Biochemist: The target is an SMI1/KNR4 family protein from Myxococcus, with this sequence: MRILDVVEAINQLASGKGLSPLTVGPAFGVNEIEAIEASLGALLPSELFDFLSRFGRVDAWGVAATFDLHSLVAESKSLTRTLTSSPRFRPQKYPFLAPLHSGDAVAVIVGTTDAASVGYSFVIANKTRRENSAFWFFWRDEYQFEQVADNVTDWLDSFLGYALAYAIQHSKESSP

The starting minibinder is: MSRRERKRAALRLKGEIFADLLRRLRRGEPVPEIALEVTDSGAFRIVGAPPEEYEEAARRHNEAYEREA

A model of the two together, with the target as the first chain:
Amino acid sequence: MRILDVVEAINQLASGKGLSPLTVGPAFGVNEIEAIEASLGALLPSELFDFLSRFGRVDAWGVAATFDLHSLVAESKSLTRTLTSSPRFRPQKYPFLAPLHSGDAVAVIVGTTDAASVGYSFVIANKTRRENSAFWFFWRDEYQFEQVADNVTDWLDSFLGYALAYAIQHSKESSP
Amino acid sequence: MSRRERKRAALRLKGEIFADLLRRLRRGEPVPEIALEVTDSGAFRIVGAPPEEYEEAARRHNEAYEREA
């Protein structure tokens, strides 16, 4: 599946609903990705690393953004502390969080929404190995996790589908 | 379920349907011509001729909302 196919499909649907095309930034350079990893203290999954070398940040109508990795390093570290400092998120209940609790990994935010008080989408990035990760969503108001996808393409469909739904709903509410 | 929670769940369902429409487009499959409506109370309605799985998902959402009211 080509990265351009995802953008083309959502732009086709968005156009049919009266929305402008997505804003897609330039692909990350390898040196830029490695600098982000150094700042995080963790190595992104190989699939995500390869994807970012061919695809950039997306701003979806001001209601969602993907791959704002550099500007969200502090927030990713803060999310990691949140998920490891409360018994609410103990690894006996949430086994996928275990590498965060052991200090072997960082929760890396890969998606935000304008209703960002609602939550963050993230992957778990190991500090010393490039390991695959599911794409998660943390619902802050509900203290709940949802596994959104097992790969970046399916995650992008799901995340941008939500952004499209949100953008359309707010367009209709603004238009008496 | 509160009104806020119902609207959030309805928006998730709307997003799931759009994600499926995106997959259909990428695969060159027919895309149903439908409109998705979320009311102020959080009810979910589909206008047009949706596939049965979308109708069933809308029904389950609406029934869960009624049970929690």
């Amino acid at each position: 599946m080509r990265i351009l196919d995802v953008v083309e499909a959502i732009n086709q649907l968005a156009s049919g609903k009266g929305l402008s095309p997505l804003t897609v930034g330039p692909a990350f350079g390898v040196n830029e990705i490695e600098a982000i990893e150094a700042s995080l203290g963790a190595l992104l999954p190989s699939e995500l690393f390869d994807f970012l070398s061919r695809f950039g940040r997306v701003d979806a109508w001001g209601v969602a953004a993907t791959f704002d990795l550099h500007s969200l390093v502090a927030e990713s570290k803060s999310l990691t502390r949140t998920l490891t400092s409360s018994p609410r998120f103990r690894p006996q209940k949430y086994p996928f969080l275990a590498p965060l609790h052991s200090g072997d990994a960082v929760a890396v935010i890969v998606g935000t929404t304008d209703a960002a008080s609602v939550g963050y989408s993230f992957v778990i990035a190991n500090k010393t190995r490039r390991e695959n990760s599911a794409f998660w969503f943390f619902w802050r108001d509900e203290y709940q996790f949802e596994q959104v996808a097992d790969n970046v393409t399916d995650w992008l469909d799901s995340f941008l589908g939500y952004a499209l739904a949100y953008a359309i709903q707010h367009s209709k509410e603004s238009s008496p | 379920m509160s009104r806020r929670e119902r609207k959030r769940a309805a928006l998730r369902l709307k997003g799931e349907i759009f994600a499926d429409l995106l997959r259909r487009l990428r695969r060159g499959e027919p895309v149903p011509e439908i409109a998705l409506e979320v009311t102020d109370s959080g009810a979910f309605r589909i206008v047009g001729a949706p596939p049965e799985e979308y109708e069933e998902a809308a029904r389950r959402h609406n029934e869960a909302y009624e049970r929690e009211a």

Structural biologist: All the structures and binding effects here come from computation, not measurement.

Biochemist: What happens with tyrosine in place of Phe18, in the binder's first helix?

Structural biologist: The predicted effect is positive. Like phenylalanine, tyrosine lies against the target's Gly161, Leu164, Ala165 and Ile168, but it also reaches Lys17. The ring probably suits this nonpolar helical surface while the hydroxyl suits its polar edge. This becomes the parent sequence.

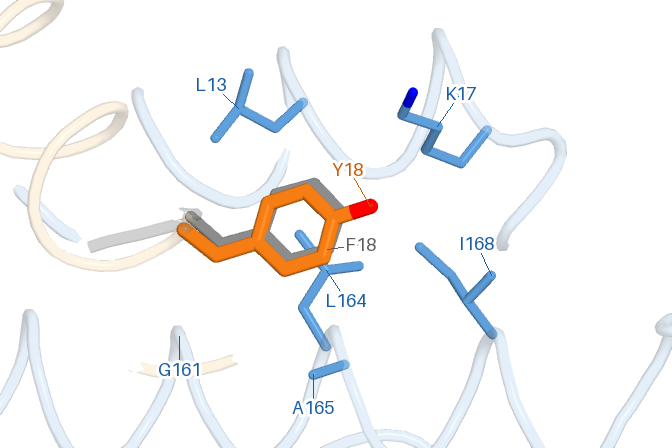
Tyrosine in place of Phe18 near target Lys17, Gly161 and Leu164, with the old side chain gray, the new one orange and target residues blue. In every panel, a dashed line is a polar contact in that particular model; the text goes by what most predictions agree on, which may be fewer bonds.

Biochemist: And alanine in place of Leu25, further along that helix?

Structural biologist: That has a strongly negative predicted effect. Leucine covers the target's Ala9, Gln12 and Leu13, whereas alanine only grazes Ala9. Binder Ala19 gains contact with target Ser158, apparently too little compensation in this sequence.

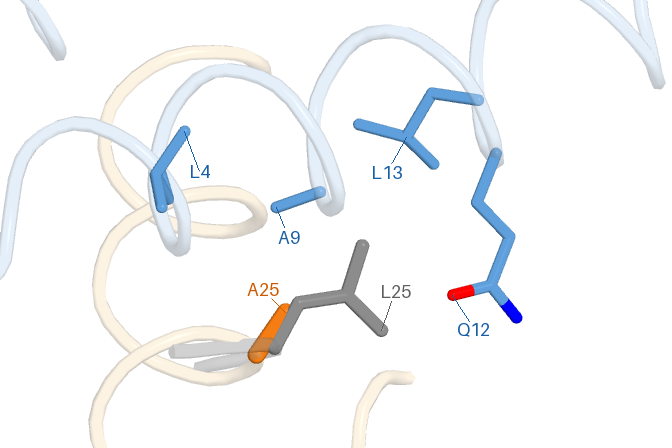
Alanine in place of Leu25, with target Ala9, Gln12 and Leu13.

Biochemist: What about isoleucine in place of the binder's Lys14?

Structural biologist: The predicted effect is very negative. Both side chains touch target Ala165, and binder Arg12 even gains a salt bridge to Glu146, so the contacts don't explain it.

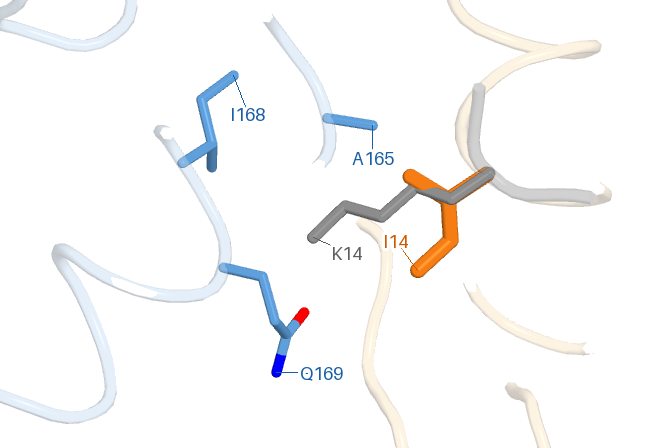
Isoleucine in place of Lys14, with target Ala165, Ile168 and Gln169.

Biochemist: Suppose the binder has alanine in place of Arg12 and asparagine in place of Arg23.

Structural biologist: Together they have a large negative predicted effect, and the binder cannot be placed reliably. Arg12 normally rests on target Trp139 and pairs with Glu142, while Arg23 touches Asp157. Removing positive charge beside these acidic residues may hurt, but neither mutation is isolated.

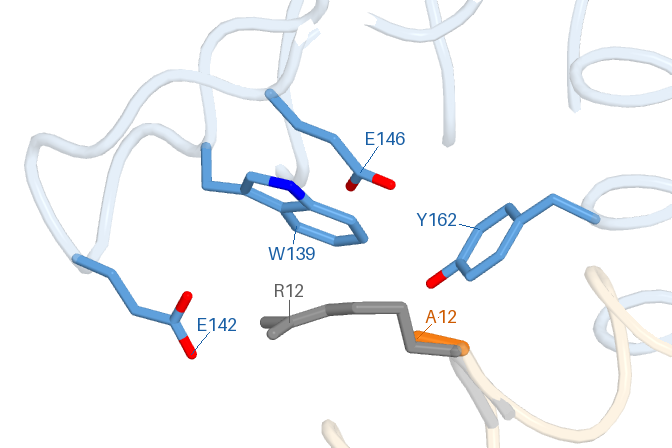
Alanine in place of Arg12, overlaid on the parent's pose, with target Trp139, Glu142 and Glu146.

Biochemist: How does tyrosine in place of the binder's Leu22 fare?

Structural biologist: Its predicted effect is negative. Leucine nestles among the target's Ala9, Ile10, Leu13, Asp157 and Leu160. In a different pose, tyrosine keeps Ile10, hydrogen-bonds to Asp157 and meets Gly161 and Leu164, but leaves the others. The ring seems too bulky for leucine's pocket.

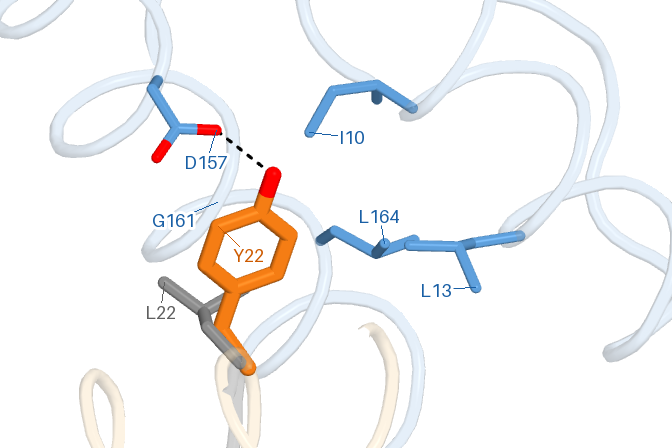
Tyrosine in place of Leu22, with the old binder overlaid on the new pose, near target Ile10, Asp157 and Leu164.

Biochemist: What does lysine in place of Arg8 do, early in the binder's first helix?

Structural biologist: It comes out negative in the prediction. Arginine lies against target Asp141 and forms a salt bridge with it; lysine pairs with Glu142 instead. Charge alone seems insufficient, perhaps because arginine's broad, flat tip offers more contact.

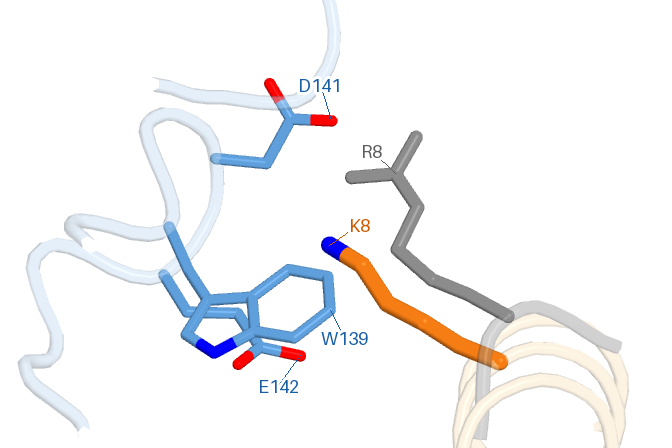
Lysine in place of Arg8, with target Trp139, Asp141 and Glu142.

Biochemist: And tyrosine in place of Arg8, with phenylalanine in place of Gly15 on the same helix?

Structural biologist: For that design, the predicted effect is strongly negative. Tyrosine trades the Asp141 salt bridge for contact with the target's Trp139, Glu142 and Gln144. Phenylalanine reaches Trp139 and Tyr162, where glycine only skims the target. The pose shifts, binder Arg12 loses its bridge to Glu142, and Tyr18 leaves Gly161 and Leu164. Either ring could be displacing the helix.

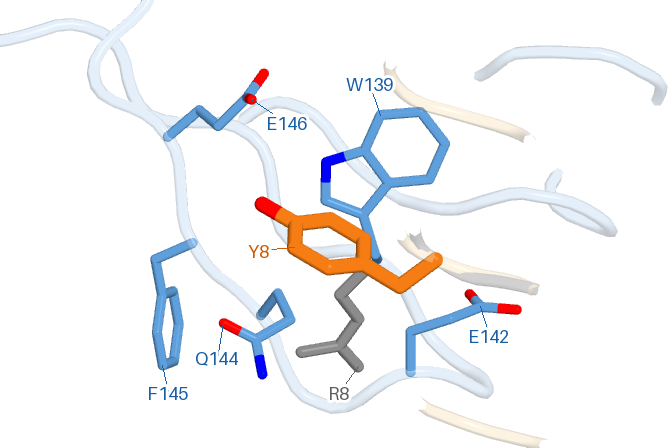
Tyrosine in place of Arg8, with the old binder overlaid on the new pose, near target Trp139, Glu142 and Gln144.

Biochemist: What about asparagine in place of the binder's Leu22?

Structural biologist: A large negative effect is predicted. Asparagine hydrogen-bonds to target Asp157 and the backbone of Ile10, but loses Leu13 and Leu160. Although binder Ala19 and Leu21 gain contacts, burying a polar amide probably cannot replace leucine's hydrophobic fit.

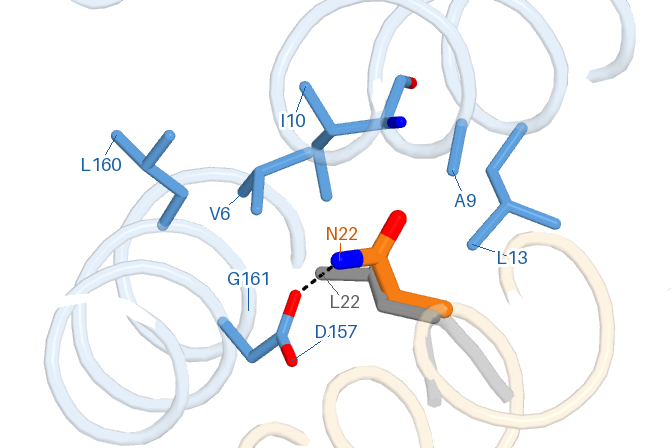
Asparagine in place of Leu22, with target Ile10, Leu13, Asp157 and Leu160.

Biochemist: In the binder's second helix, what about serine in place of Glu53 and phenylalanine in place of His61?

Structural biologist: The pair has a positive predicted effect, and both enter the parent sequence. Neither position touches the target consistently before or after, so contacts offer no explanation, and neither mutation can be credited alone.

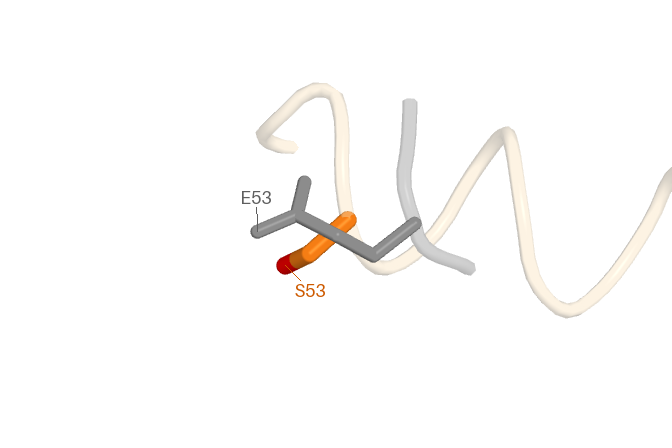
Serine in place of Glu53, with no target residue close enough to draw.

Biochemist: Back in the first helix, how about phenylalanine in place of Tyr18 and proline in place of Ala19?

Structural biologist: The predicted effect is heavily negative, with no dependable pose. Tyr18 had covered the target patch around Leu164, and Ala19 sat lightly by Ser158. The starting design accommodates phenylalanine, so I suspect the helix-breaking proline, though it isn't tested alone.

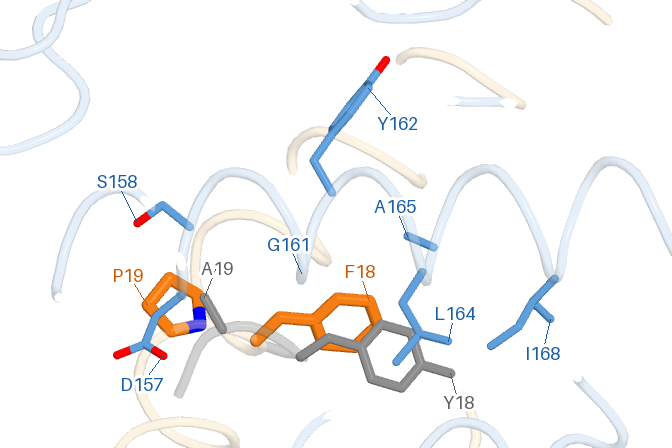
Phenylalanine in place of Tyr18 and proline in place of Ala19, overlaid on the parent's pose, near target Ser158, Gly161 and Leu164.

Biochemist: And the binder with asparagine in place of Lys14 plus alanine in place of Leu25?

Structural biologist: Here the prediction is a strongly negative effect. Lysine brushes the target's Ala165 and Gln169, while asparagine settles against Ala165. Alanine again gives up Gln12 and Leu13, and binder Leu11 loses Gln169. Either mutation could contribute.

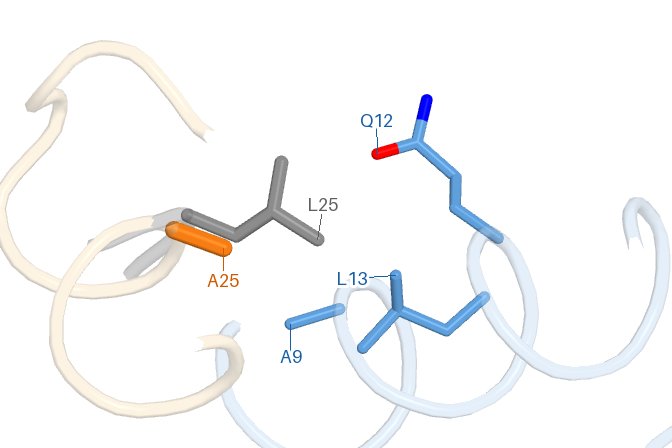
Alanine in place of Leu25, with target Ala9, Gln12 and Leu13.

Biochemist: What about phenylalanine in place of Lys14, with valine in place of Ile34 in the binder's first strand?

Structural biologist: Their predicted effect is very negative. Phenylalanine leans on target Ala165, valine grazes Lys17 just as isoleucine does, and binder Leu11 again loses Gln169. Every replacement of Lys14 has accompanied a setback, so its flexibility or charge may matter, but this design cannot separate the mutations.

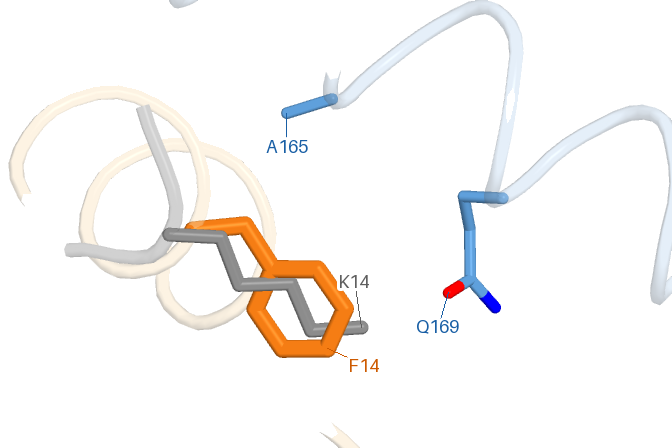
Phenylalanine in place of Lys14, with target Ala165 and Gln169.

Biochemist: Suppose the binder takes glutamate in place of Arg12 and isoleucine in place of Tyr18.

Structural biologist: The effect is predicted to be sharply negative, and the placement becomes uncertain. Glutamate replaces the arginine lying on target Trp139 and would bring negative charge near Glu142 and Glu146. Isoleucine removes the ring spanning Lys17 and the Leu164 patch. Either could be responsible.

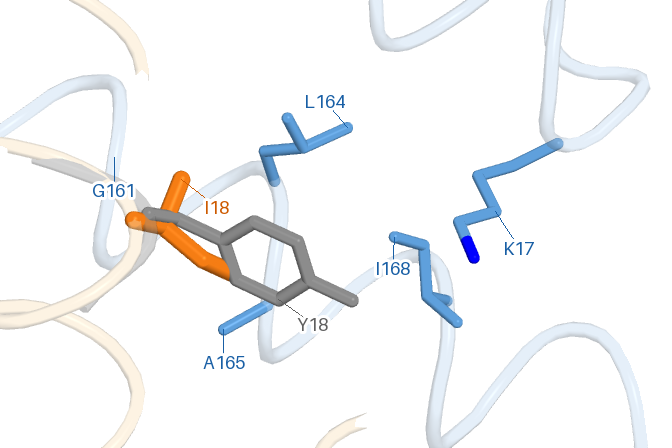
Isoleucine in place of Tyr18, with target Lys17, Leu164 and Ile168.

Biochemist: How about isoleucine in place of Leu21 together with alanine in place of Leu25, both in the binder's first helix?

Structural biologist: The predicted effect is positive, and the parent sequence takes both. Alanine still only grazes target Ala9, but isoleucine sits against Leu13, which Leu21 hardly reached, and binder Arg26 gains a salt bridge to Asp154. Isoleucine may supply the coverage that alanine surrenders, although it is never tested alone. The cost of shortening position 25 seems to depend on the surrounding sequence.

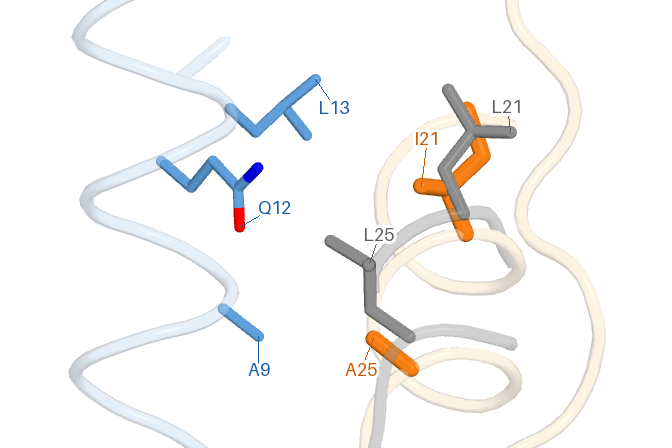
Isoleucine in place of Leu21 and alanine in place of Leu25, with target Ala9, Gln12 and Leu13.

Biochemist: With that parent, what does tyrosine in place of Leu22 do?

Structural biologist: It has a large negative predicted effect, and no trustworthy pose emerges. Leucine's fit among the target's Ile10, Leu13, Asp157 and Leu160 again appears to leave too little room for a ring.

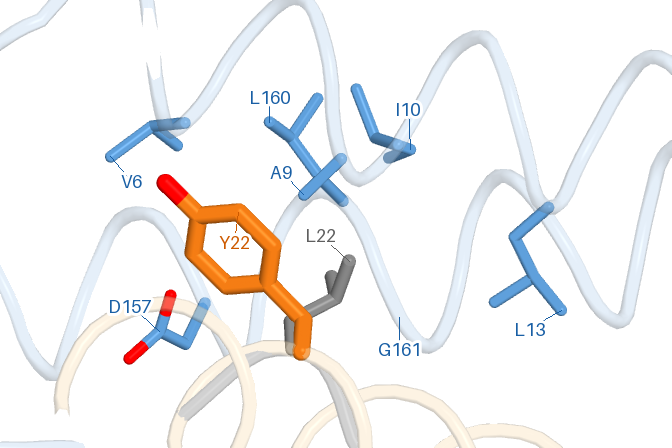
Tyrosine in place of Leu22, overlaid on the parent's pose, with target Ile10, Leu13, Asp157 and Leu160.

Biochemist: And leucine in place of the binder's Tyr18?

Structural biologist: Strongly negative is the predicted effect, again without a reliable placement. Tyrosine covers the target's Gly161, Leu164, Ala165 and Ile168. Hydrophobicity alone seems inadequate; a flat ring probably fits better over the space left by the small glycine and alanine.

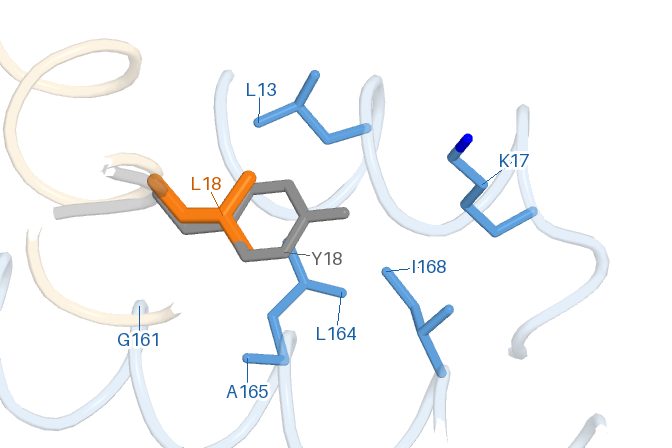
Leucine in place of Tyr18, with target Gly161, Leu164, Ala165 and Ile168.

Biochemist: Which design is best overall?

Structural biologist: The one carrying Tyr18, Ile21, Ala25, Ser53 and Phe61. Its predicted effect relative to the start is strongly positive, and its interface is modelled with confidence. The sequence is: MSRRERKRAALRLKGEIYADILRRARRGEPVPEIALEVTDSGAFRIVGAPPESYEEAARRFNEAYEREA

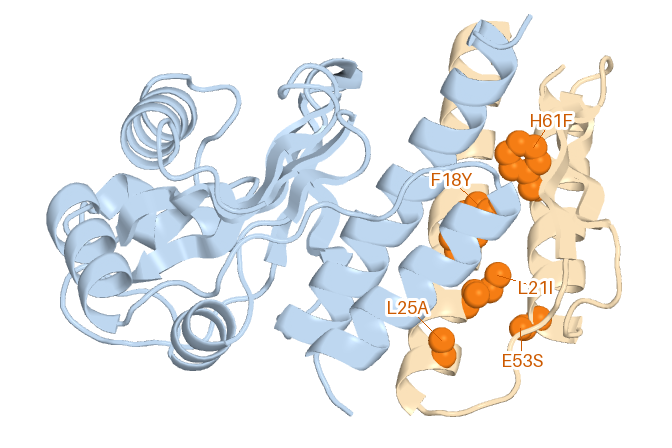
The final complex, with the target pale blue, the binder pale orange and side chains that differ from the start as orange spheres.

Biochemist: So what does this target want from a binder?

Structural biologist: The predictions favor a helix with a hydrophobic middle and arginines toward its ends. Binder position 18 needs an aromatic ring, preferably tyrosine, over the target's Leu164 patch, and position 22 needs leucine against Ile10, Leu13 and Leu160. Target Leu13 seems to want additional cover, from Leu25 or from Ile21 paired with Ala25. Binder Leu11 adds contact with Tyr162, Ala165 and Tyr166.

In the best model, binder Arg8 pairs with target Glu142, Arg12 with Glu146 while resting on Trp139, and Arg26 with Asp154 and Asp157. The predictions favor keeping these arginines and Lys14, and avoiding a bulky or polar residue at 22 or an aliphatic one at 18. Proline at 19, rings at 8 and 15, and an acid at 12 also look risky, though that evidence comes only from combined mutations.